# Tuning an antibody against a nuclear transport factor 2 family protein

The target is a nuclear transport factor 2 family protein from Herbidospora: MDFIELTERAWKANREGDASFYDAYLTDDPVAISPWGVETDRAAILRTFAENENPYTRTDQSEHRVVRLSDTSVVHTARVEIDSERGTMVVHATTTMVLDSSGAWRAAVFQITPVA

The starting antibody Fv, with its heavy chain (HC) and light chain (LC) each numbered sequentially: VH: EVQLLESGGGLVQPGGSLRLSCAASGFTRSYTILSWVRQAPGKGLEWVSSIIDRGDETYYADSVKGRFTISRDNSKNTLYLQMNSLRAEDTAVYYCARFKFPVFQPFFVEFVWGQGTTVTVSS VL: QAVLTQPASLSASPGASASLTCTLRSGISVGGNEIYWYQQKPGSPPQYLLRYKSELNKQQGSGVPSRFSGSKDASANAGILLISGLQSEDEADYYCMILQIPIWVFGGGTKLTVL

Computed backbone of the complex, before any changes:
Amino acid sequence: MDFIELTERAWKANREGDASFYDAYLTDDPVAISPWGVETDRAAILRTFAENENPYTRTDQSEHRVVRLSDTSVVHTARVEIDSERGTMVVHATTTMVLDSSGAWRAAVFQITPVA
Amino acid sequence: EVQLLESGGGLVQPGGSLRLSCAASGFTRSYTILSWVRQAPGKGLEWVSSIIDRGDETYYADSVKGRFTISRDNSKNTLYLQMNSLRAEDTAVYYCARFKFPVFQPFFVEFVWGQGTTVTVSS
Amino acid sequence: QAVLTQPASLSASPGASASLTCTLRSGISVGGNEIYWYQQKPGSPPQYLLRYKSELNKQQGSGVPSRFSGSKDASANAGILLISGLQSEDEADYYCMILQIPIWVFGGGTKLTVL
């Protein structure tokens, strides 16, 4: 599995508001964490992508790391430069992924920490 | 787009009570912080109280703690502020405000304010 | 002492720039905080203008012209709202705020007069 390519597809889907990608990619009980709080409402997450009111125009990853926890669990980290028409943010993003029974890797936890 | 509409303001005697309401239109169930912010005549903005949308975690300014209670009714998308033991210093326009932070699009935080409802505490 | 200090008033000419300051109390670093800015006109609720933490972490509010921008002066421990190309409609009260989530901490506000 190329986890770097998988996260590139996820960021592309984010920019495009592809809620169908995220419906397949997120586990049933996802956790998303930012400096403002924790989001666990799966339907709210999917609705944010579907509405895509403030699309990102650029999401450039660098400094990739893949940490294998087991045969069925990995953590990916990267620095991500994010632009949109109304602002910018550079973050360290962490995605915890698990292998489901169908053989698909799915995102269970997503967290961002802004670069100071 | 979400709109917030406050009601329940009015004239009340010192020591009296009022309940303010804030109805949200177009509300979506996302992680948000709902707040009351007040402004006394000719004065600046003062945070009063917050409730975290997902839980029953409530927070109060020292000036109102023990007298005011923030609550919500999720079935009606309505935020409340129960104000007891009112004092002349509580005279203000009270704004309902919402801070929304969609995590997967994190830098698009949103602040939505209502138009305010006026509370006058006077004998 | 107040957490955030703003000058009570500021005057500037049409077409000029105004630099509105928001000084954090000693012990609270401007570098560690996102500074939020609001505009309030008489009889209206506050309107969100922008937030600024750094050039790598900033956001313009919806519909807010680019002539409004944020920055920081680390030596003064202050957030700054710059308004360039001042217009008469920019005459308003301006508030800075920091979030100590879920607590909102406001400055006292600056009345900007455009003469």

All structures and binding changes here come from a model's predictions of the interface, and none is measured.

## The light chain beside target Trp36

The first mutant combines LC Tyr36Arg and LC Arg51Gln. In the starting design, the tyrosine hydrogen-bonds to target Trp36 and the arginine rests against the same residue. The modelled interaction gets weaker, so the starting design remains the reference, the best design so far on which each mutant is built. Neither new side chain holds a steady contact. Losing support around the tryptophan probably matters, though the two mutations cannot be judged separately.

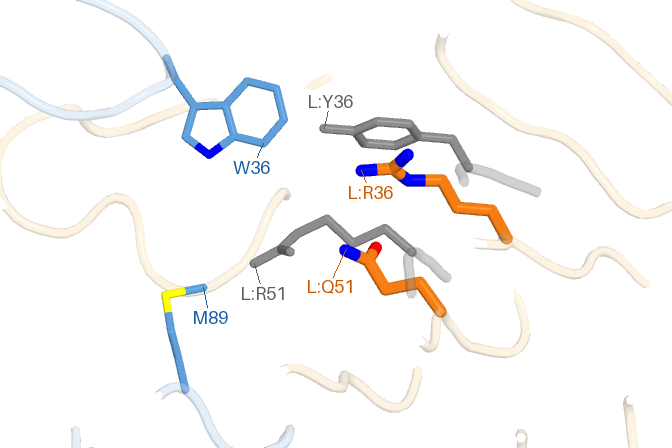
LC Tyr36Arg and Arg51Gln near target Trp36 and Met89, with old side chains in gray, new ones in orange and target residues in blue. The close-ups each come from a single predicted structure, whose polar contacts are dashed; only those that persist from model to model count as bonds in the text.

## The tip of CDR-H3

HC Gln105Asn comes together with HC Phe108Leu. The glutamine lies against target Thr48 and Tyr56 and hydrogen-bonds to Asn52, while the phenylalanine touches target Asn54, Tyr56, Ser84 and Arg86. By the model, this mutant is less likely to bind. The asparagine bonds to target Tyr56 instead, and the leucine keeps only target Asn54. Both are smaller than the residues they replace, so lost reach is a plausible cause.

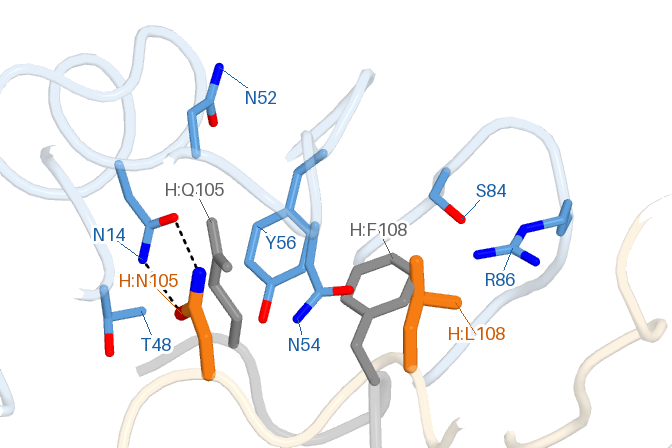
HC Gln105Asn and Phe108Leu with target Thr48, Asn52, Asn54, Tyr56, Ser84 and Arg86.

HC Phe107Leu replaces a ring that sits among target Tyr56, Ile82, Ser84, Gly87, Thr88 and Met89. The modelled interaction gets stronger, and this mutant becomes the reference. Leucine keeps most of those neighbors, trades target Met89 for Asp83, and hydrogen-bonds through its backbone to target Tyr56. A smaller hydrophobic side chain may let the loop settle more comfortably.

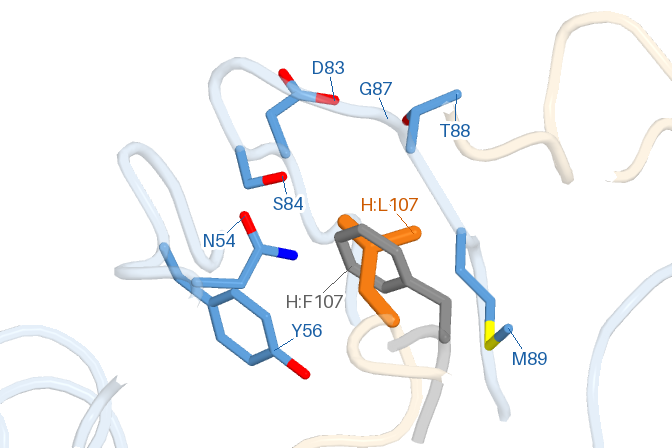
HC Phe107Leu among target Tyr56, Asp83, Ser84, Gly87, Thr88 and Met89.

HC Val103Ile enlarges a residue that nestles against target Ala32, Ile33, Ser34 and Phe110, with its backbone bonded to Glu39. The change is expected to hurt. Isoleucine touches target Gly37 and Glu39 but loses Phe110 and the backbone bond. Even one extra carbon seems enough to unseat this part of the loop.

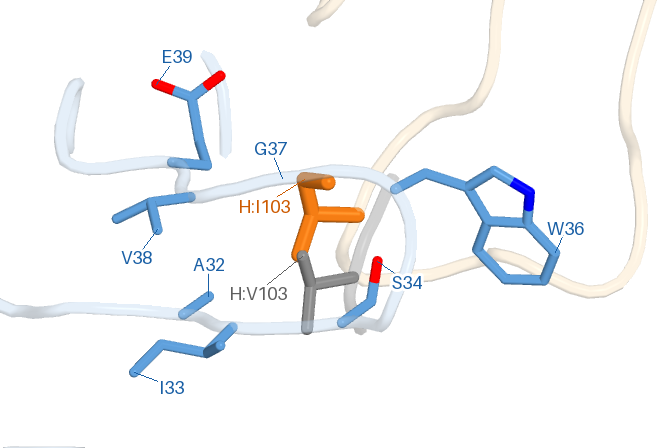
HC Val103Ile beside target Ala32, Ile33, Ser34, Gly37 and Glu39.

## The target strands around Val38 and Met89

LC Arg51Glu reverses the charge of a framework residue that now only grazes target Met89. The model rates binding as less likely. Glutamate finds no steady partner, and the contacts do not explain the decline, although added negative charge may be unwelcome on a target that is acidic overall.

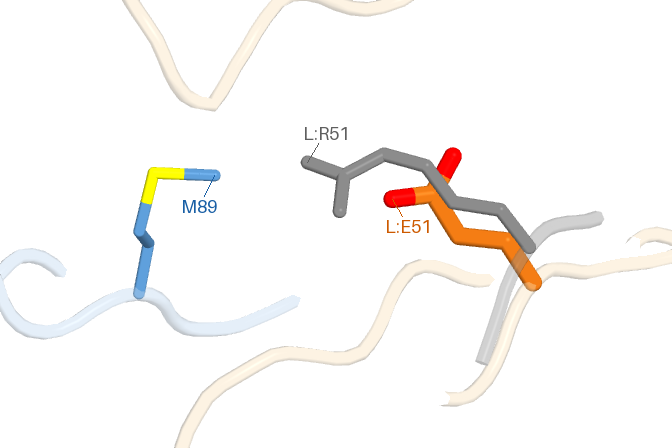
LC Arg51Glu near target Met89.

The next mutant pairs HC Tyr31Lys, in CDR-H1, with HC Phe101Pro, in CDR-H3. The tyrosine lies along target Gly37, Val38 and Glu39, and the phenylalanine leans on target Trp36. Together they weaken the modelled interaction. Lysine bonds to the backbone of target Val38 and proline still touches Trp36, but HC Val103 loses its backbone bond to target Glu39. Either the missing tyrosine surface or proline's constraint on the loop could be responsible.

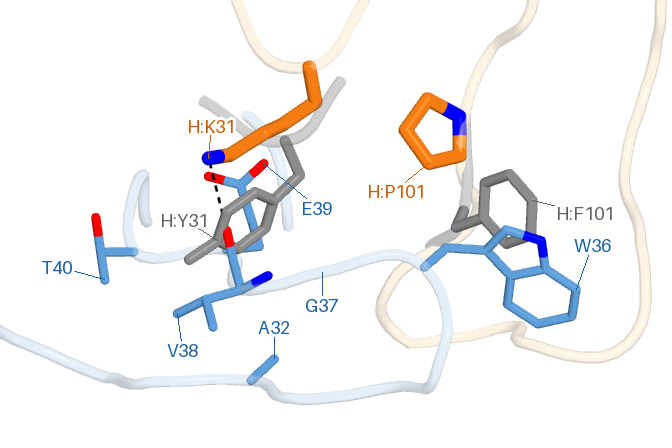
HC Tyr31Lys and Phe101Pro along target Trp36, Gly37, Val38 and Glu39.

LC Leu56Val changes a CDR-L2 residue that touches target Val90 and pairs with it backbone to backbone. Predicted binding stays about level, and the reference stands. Valine preserves both interactions and adds a backbone bond to target Met89. Because the pairing uses main-chain atoms, the exact side chain probably matters little.

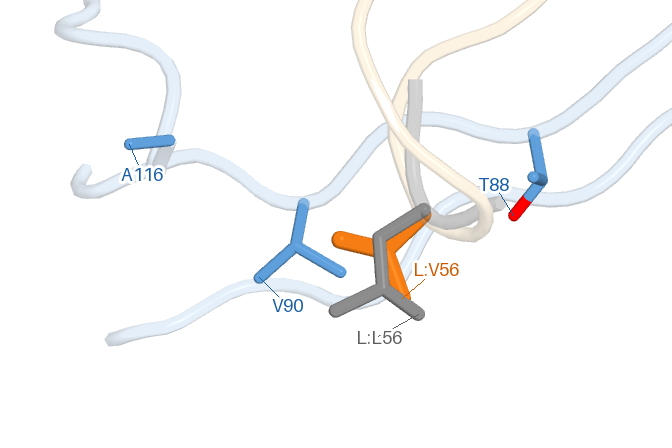
LC Leu56Val with target Thr88, Val90 and Ala116.

## CDR-H2 and the flanks of CDR-H3

HC Arg54Trp, in CDR-H2, is tried with HC Pro102Ser, in CDR-H3. The arginine has no lasting contact in the reference, and the proline rests on target Thr48. This mutant is more likely to bind, by the model, so both mutations join HC Phe107Leu in the reference. The new contacts are faint: tryptophan brushes target Gly37, and serine brushes target Glu39 and Thr48. Elsewhere, LC Lys53 reaches target Ala116. These contacts hardly explain the gain. Removing proline may relax the loop, but neither mutation can be credited alone.

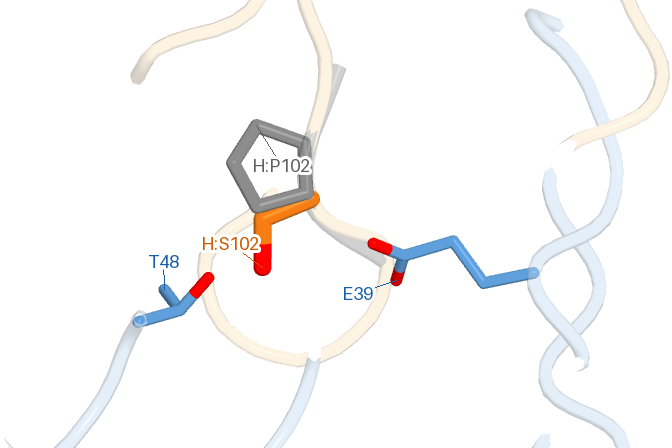
HC Pro102Ser beside target Glu39 and Thr48.

HC Phe101Val and LC Asn57Val alter both chains at once. The phenylalanine covers target Trp36 and Gly37, and the asparagine touches target Met89. The modelled interaction is essentially unchanged, and neither mutation is kept. HC Val101 retains target Trp36, while LC Val57 meets target Met89 and Pro114. Both may be harmless, or a gain may offset a loss.

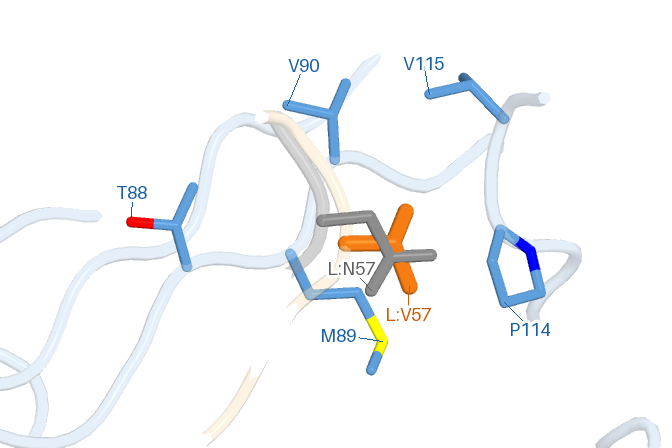
LC Asn57Val near target Met89, Val90, Pro114 and Val115.

HC Leu107Phe restores the original ring where leucine contacts target Tyr56, Ile82, Gly87 and Thr88. Binding becomes less likely in the model, so leucine stays. Phenylalanine keeps the backbone bond to target Tyr56 but lies against only Asn54 and Tyr56, away from the strands bearing Ile82 and Thr88. Leucine is thus favored in both backgrounds, probably for its fit.

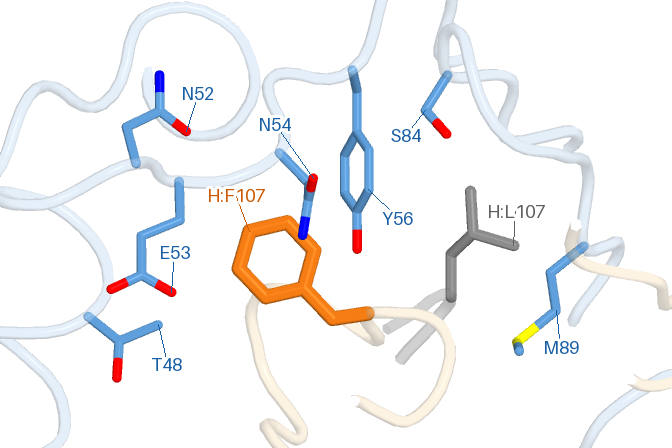
HC Leu107Phe with target Asn54, Tyr56, Ser84 and Met89.

HC Phe108Leu now appears alone, removing the ring that spans target Asn54, Tyr56, Ser84 and Arg86. The prediction scarcely moves, and the reference keeps phenylalanine. Leucine only skims target Thr48, Glu53 and Asn54, while HC Leu107 gains a backbone bond to target Asn54 that may compensate. This points toward HC Gln105Asn as the costly half of the earlier pair, although the background has since changed.

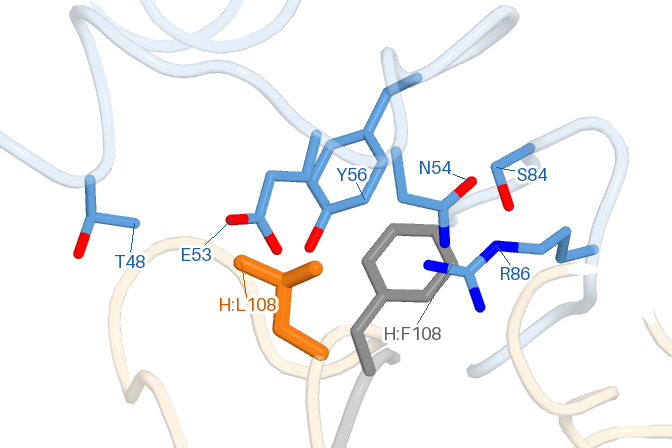
HC Phe108Leu among target Thr48, Glu53, Asn54, Tyr56, Ser84 and Arg86.

HC Trp54Tyr exchanges aromatic rings at a position in glancing contact with target Gly37. It is expected to make little difference and is not carried forward. Tyrosine settles against target Asp41, which suggests that this edge of the interface accepts either ring.

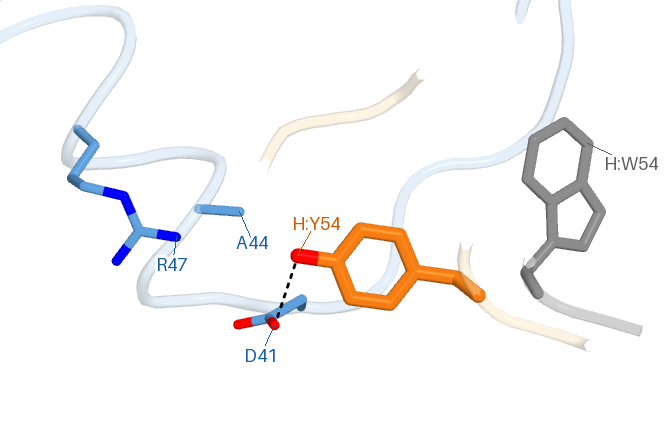
HC Trp54Tyr near target Asp41, Ala44 and Arg47, with the old binder laid onto the new pose.

## CDR-H1 and the hydrophobic patch around target Ala32

HC Arg29Tyr accompanies HC Phe104Val. The arginine has no stable partner, whereas the phenylalanine sits among target Tyr22, Leu26, Ala32, Ile45, Phe49 and Phe110, its backbone bonded to Asn14. Modelled binding holds about steady, leaving the reference in place. Valine keeps target Ile45 and Phe49 and trades the rest for Glu39 and Thr48. Meanwhile HC Tyr29 meets target Arg47, and HC Lys100 forms a salt bridge with target Glu53. Such gains may make up for the lost ring.

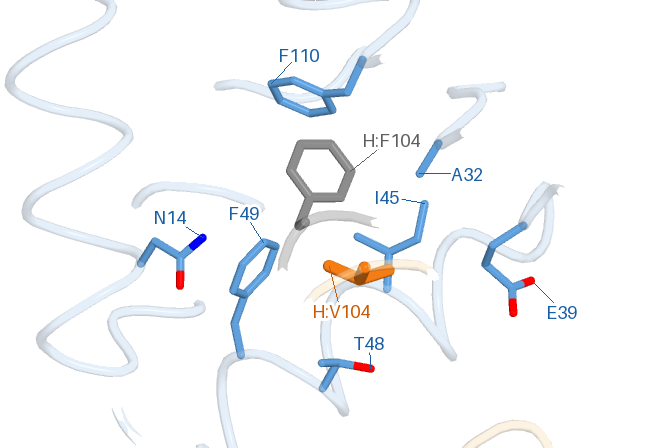
HC Phe104Val with target Asn14, Ala32, Glu39, Ile45, Thr48, Phe49 and Phe110.

HC Ser30Leu is combined with HC Val103Leu. The serine makes no consistent contact, while the valine fits against target Ala32, Ile33, Ser34, Glu39 and Phe110. The modelled interaction gets much weaker. HC Leu30 reaches target Ala44, and HC Leu103 shifts toward target Gly37 and Val38, giving up Ile33, Phe110 and the backbone bond to Glu39. The resemblance to HC Val103Ile suggests crowding, though the CDR-H1 mutation may contribute.

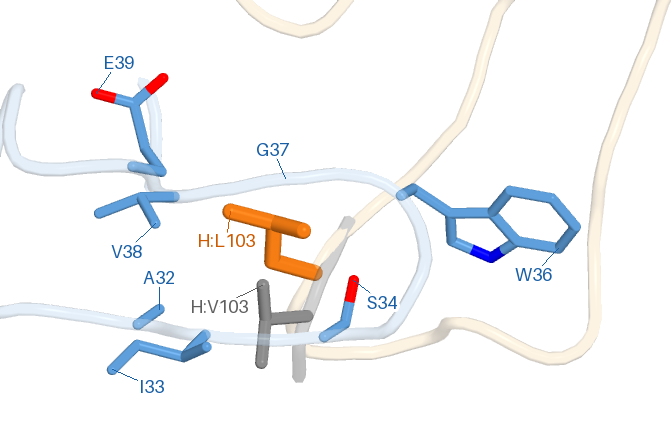
HC Val103Leu beside target Ala32, Ile33, Ser34, Gly37, Val38 and Glu39.

HC Arg29Met and HC Phe101Trp replace an arginine with no steady contact and a ring lying on target Trp36 and Gly37. The mutant is about as likely to bind as the reference, by the model, and is not adopted. Methionine also finds no partner, and tryptophan touches the same residues as phenylalanine, so its extra bulk apparently adds little.

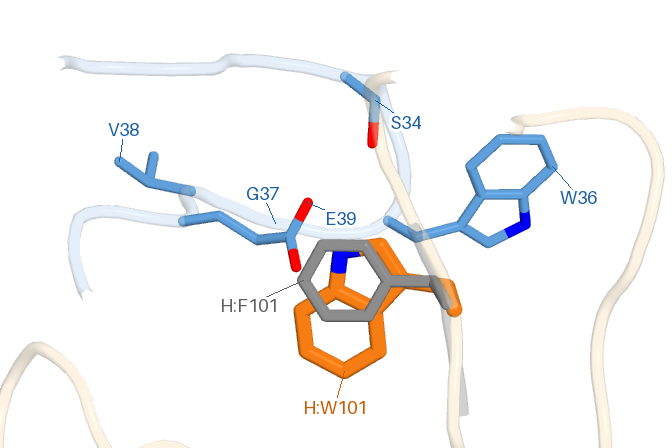
HC Phe101Trp near target Ser34, Trp36, Gly37 and Val38.

HC Arg29Tyr by itself changes that same unengaged arginine. The predicted effect is neutral, and the reference is retained. This time tyrosine makes no lasting contact, so its earlier meeting with target Arg47 seems to depend on HC Phe104Val.

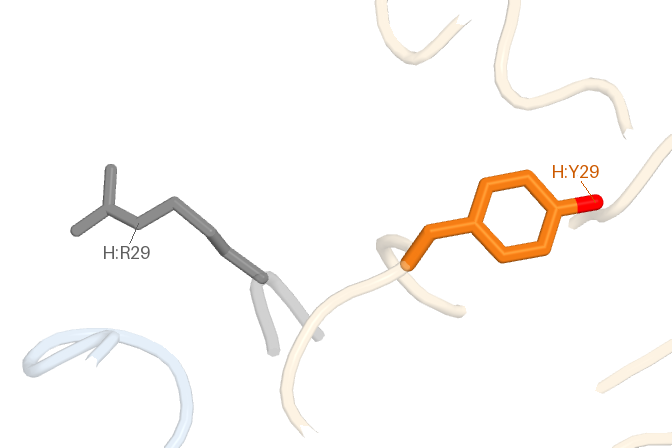
HC Arg29Tyr, with the old binder laid onto the new pose and no target residue close enough to draw.

## The whole interface

The best design carries HC Arg54Trp, Pro102Ser and Phe107Leu. By the model, it is far more likely to bind than the starting design, and its interface is predicted with confidence.

Its sequence: VH: EVQLLESGGGLVQPGGSLRLSCAASGFTRSYTILSWVRQAPGKGLEWVSSIIDWGDETYYADSVKGRFTISRDNSKNTLYLQMNSLRAEDTAVYYCARFKFSVFQPLFVEFVWGQGTTVTVSS VL: QAVLTQPASLSASPGASASLTCTLRSGISVGGNEIYWYQQKPGSPPQYLLRYKSELNKQQGSGVPSRFSGSKDASANAGILLISGLQSEDEADYYCMILQIPIWVFGGGTKLTVL

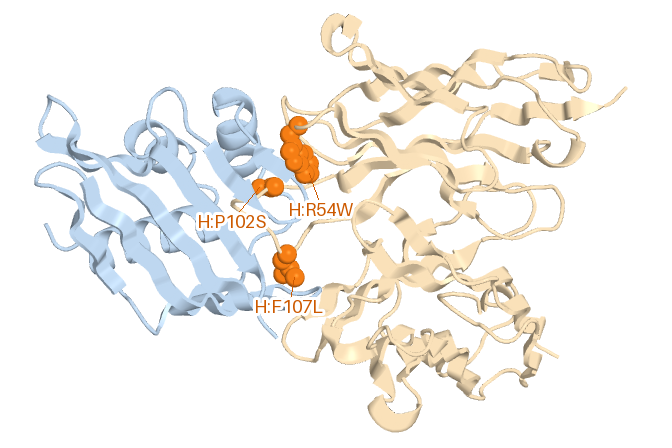
The final complex, with the target in pale blue, the binder in pale orange and side chains that differ from the start as orange spheres.

The predictions favor an interface carried by a largely hydrophobic CDR-H3 with carefully sized side chains. The clearest preferences are valine at HC 103, against target Ala32 to Ser34 and Phe110, and leucine over phenylalanine at HC 107, between target Tyr56 and Ile82. Glutamine at HC 105 appears useful for its polar reach to target Asn14 and Asn52. Serine at HC 102 is favored in combination with tryptophan or tyrosine at HC 54.

Other positions look more forgiving. HC 108 accepts leucine, and within double mutants HC 104 accepts valine and HC 101 accepts valine or tryptophan. LC 56, 58 and 60 pair with the backbone of target Val90, Thr88 and Arg86, so their alignment probably matters more than their side chains.

The model argues against enlarging HC Val103 or placing glutamate at LC 51. With less certainty about the individual mutations, it also disfavors replacing LC Tyr36 and Arg51 together, shortening HC Gln105, and combining lysine at HC 31 with proline at HC 101.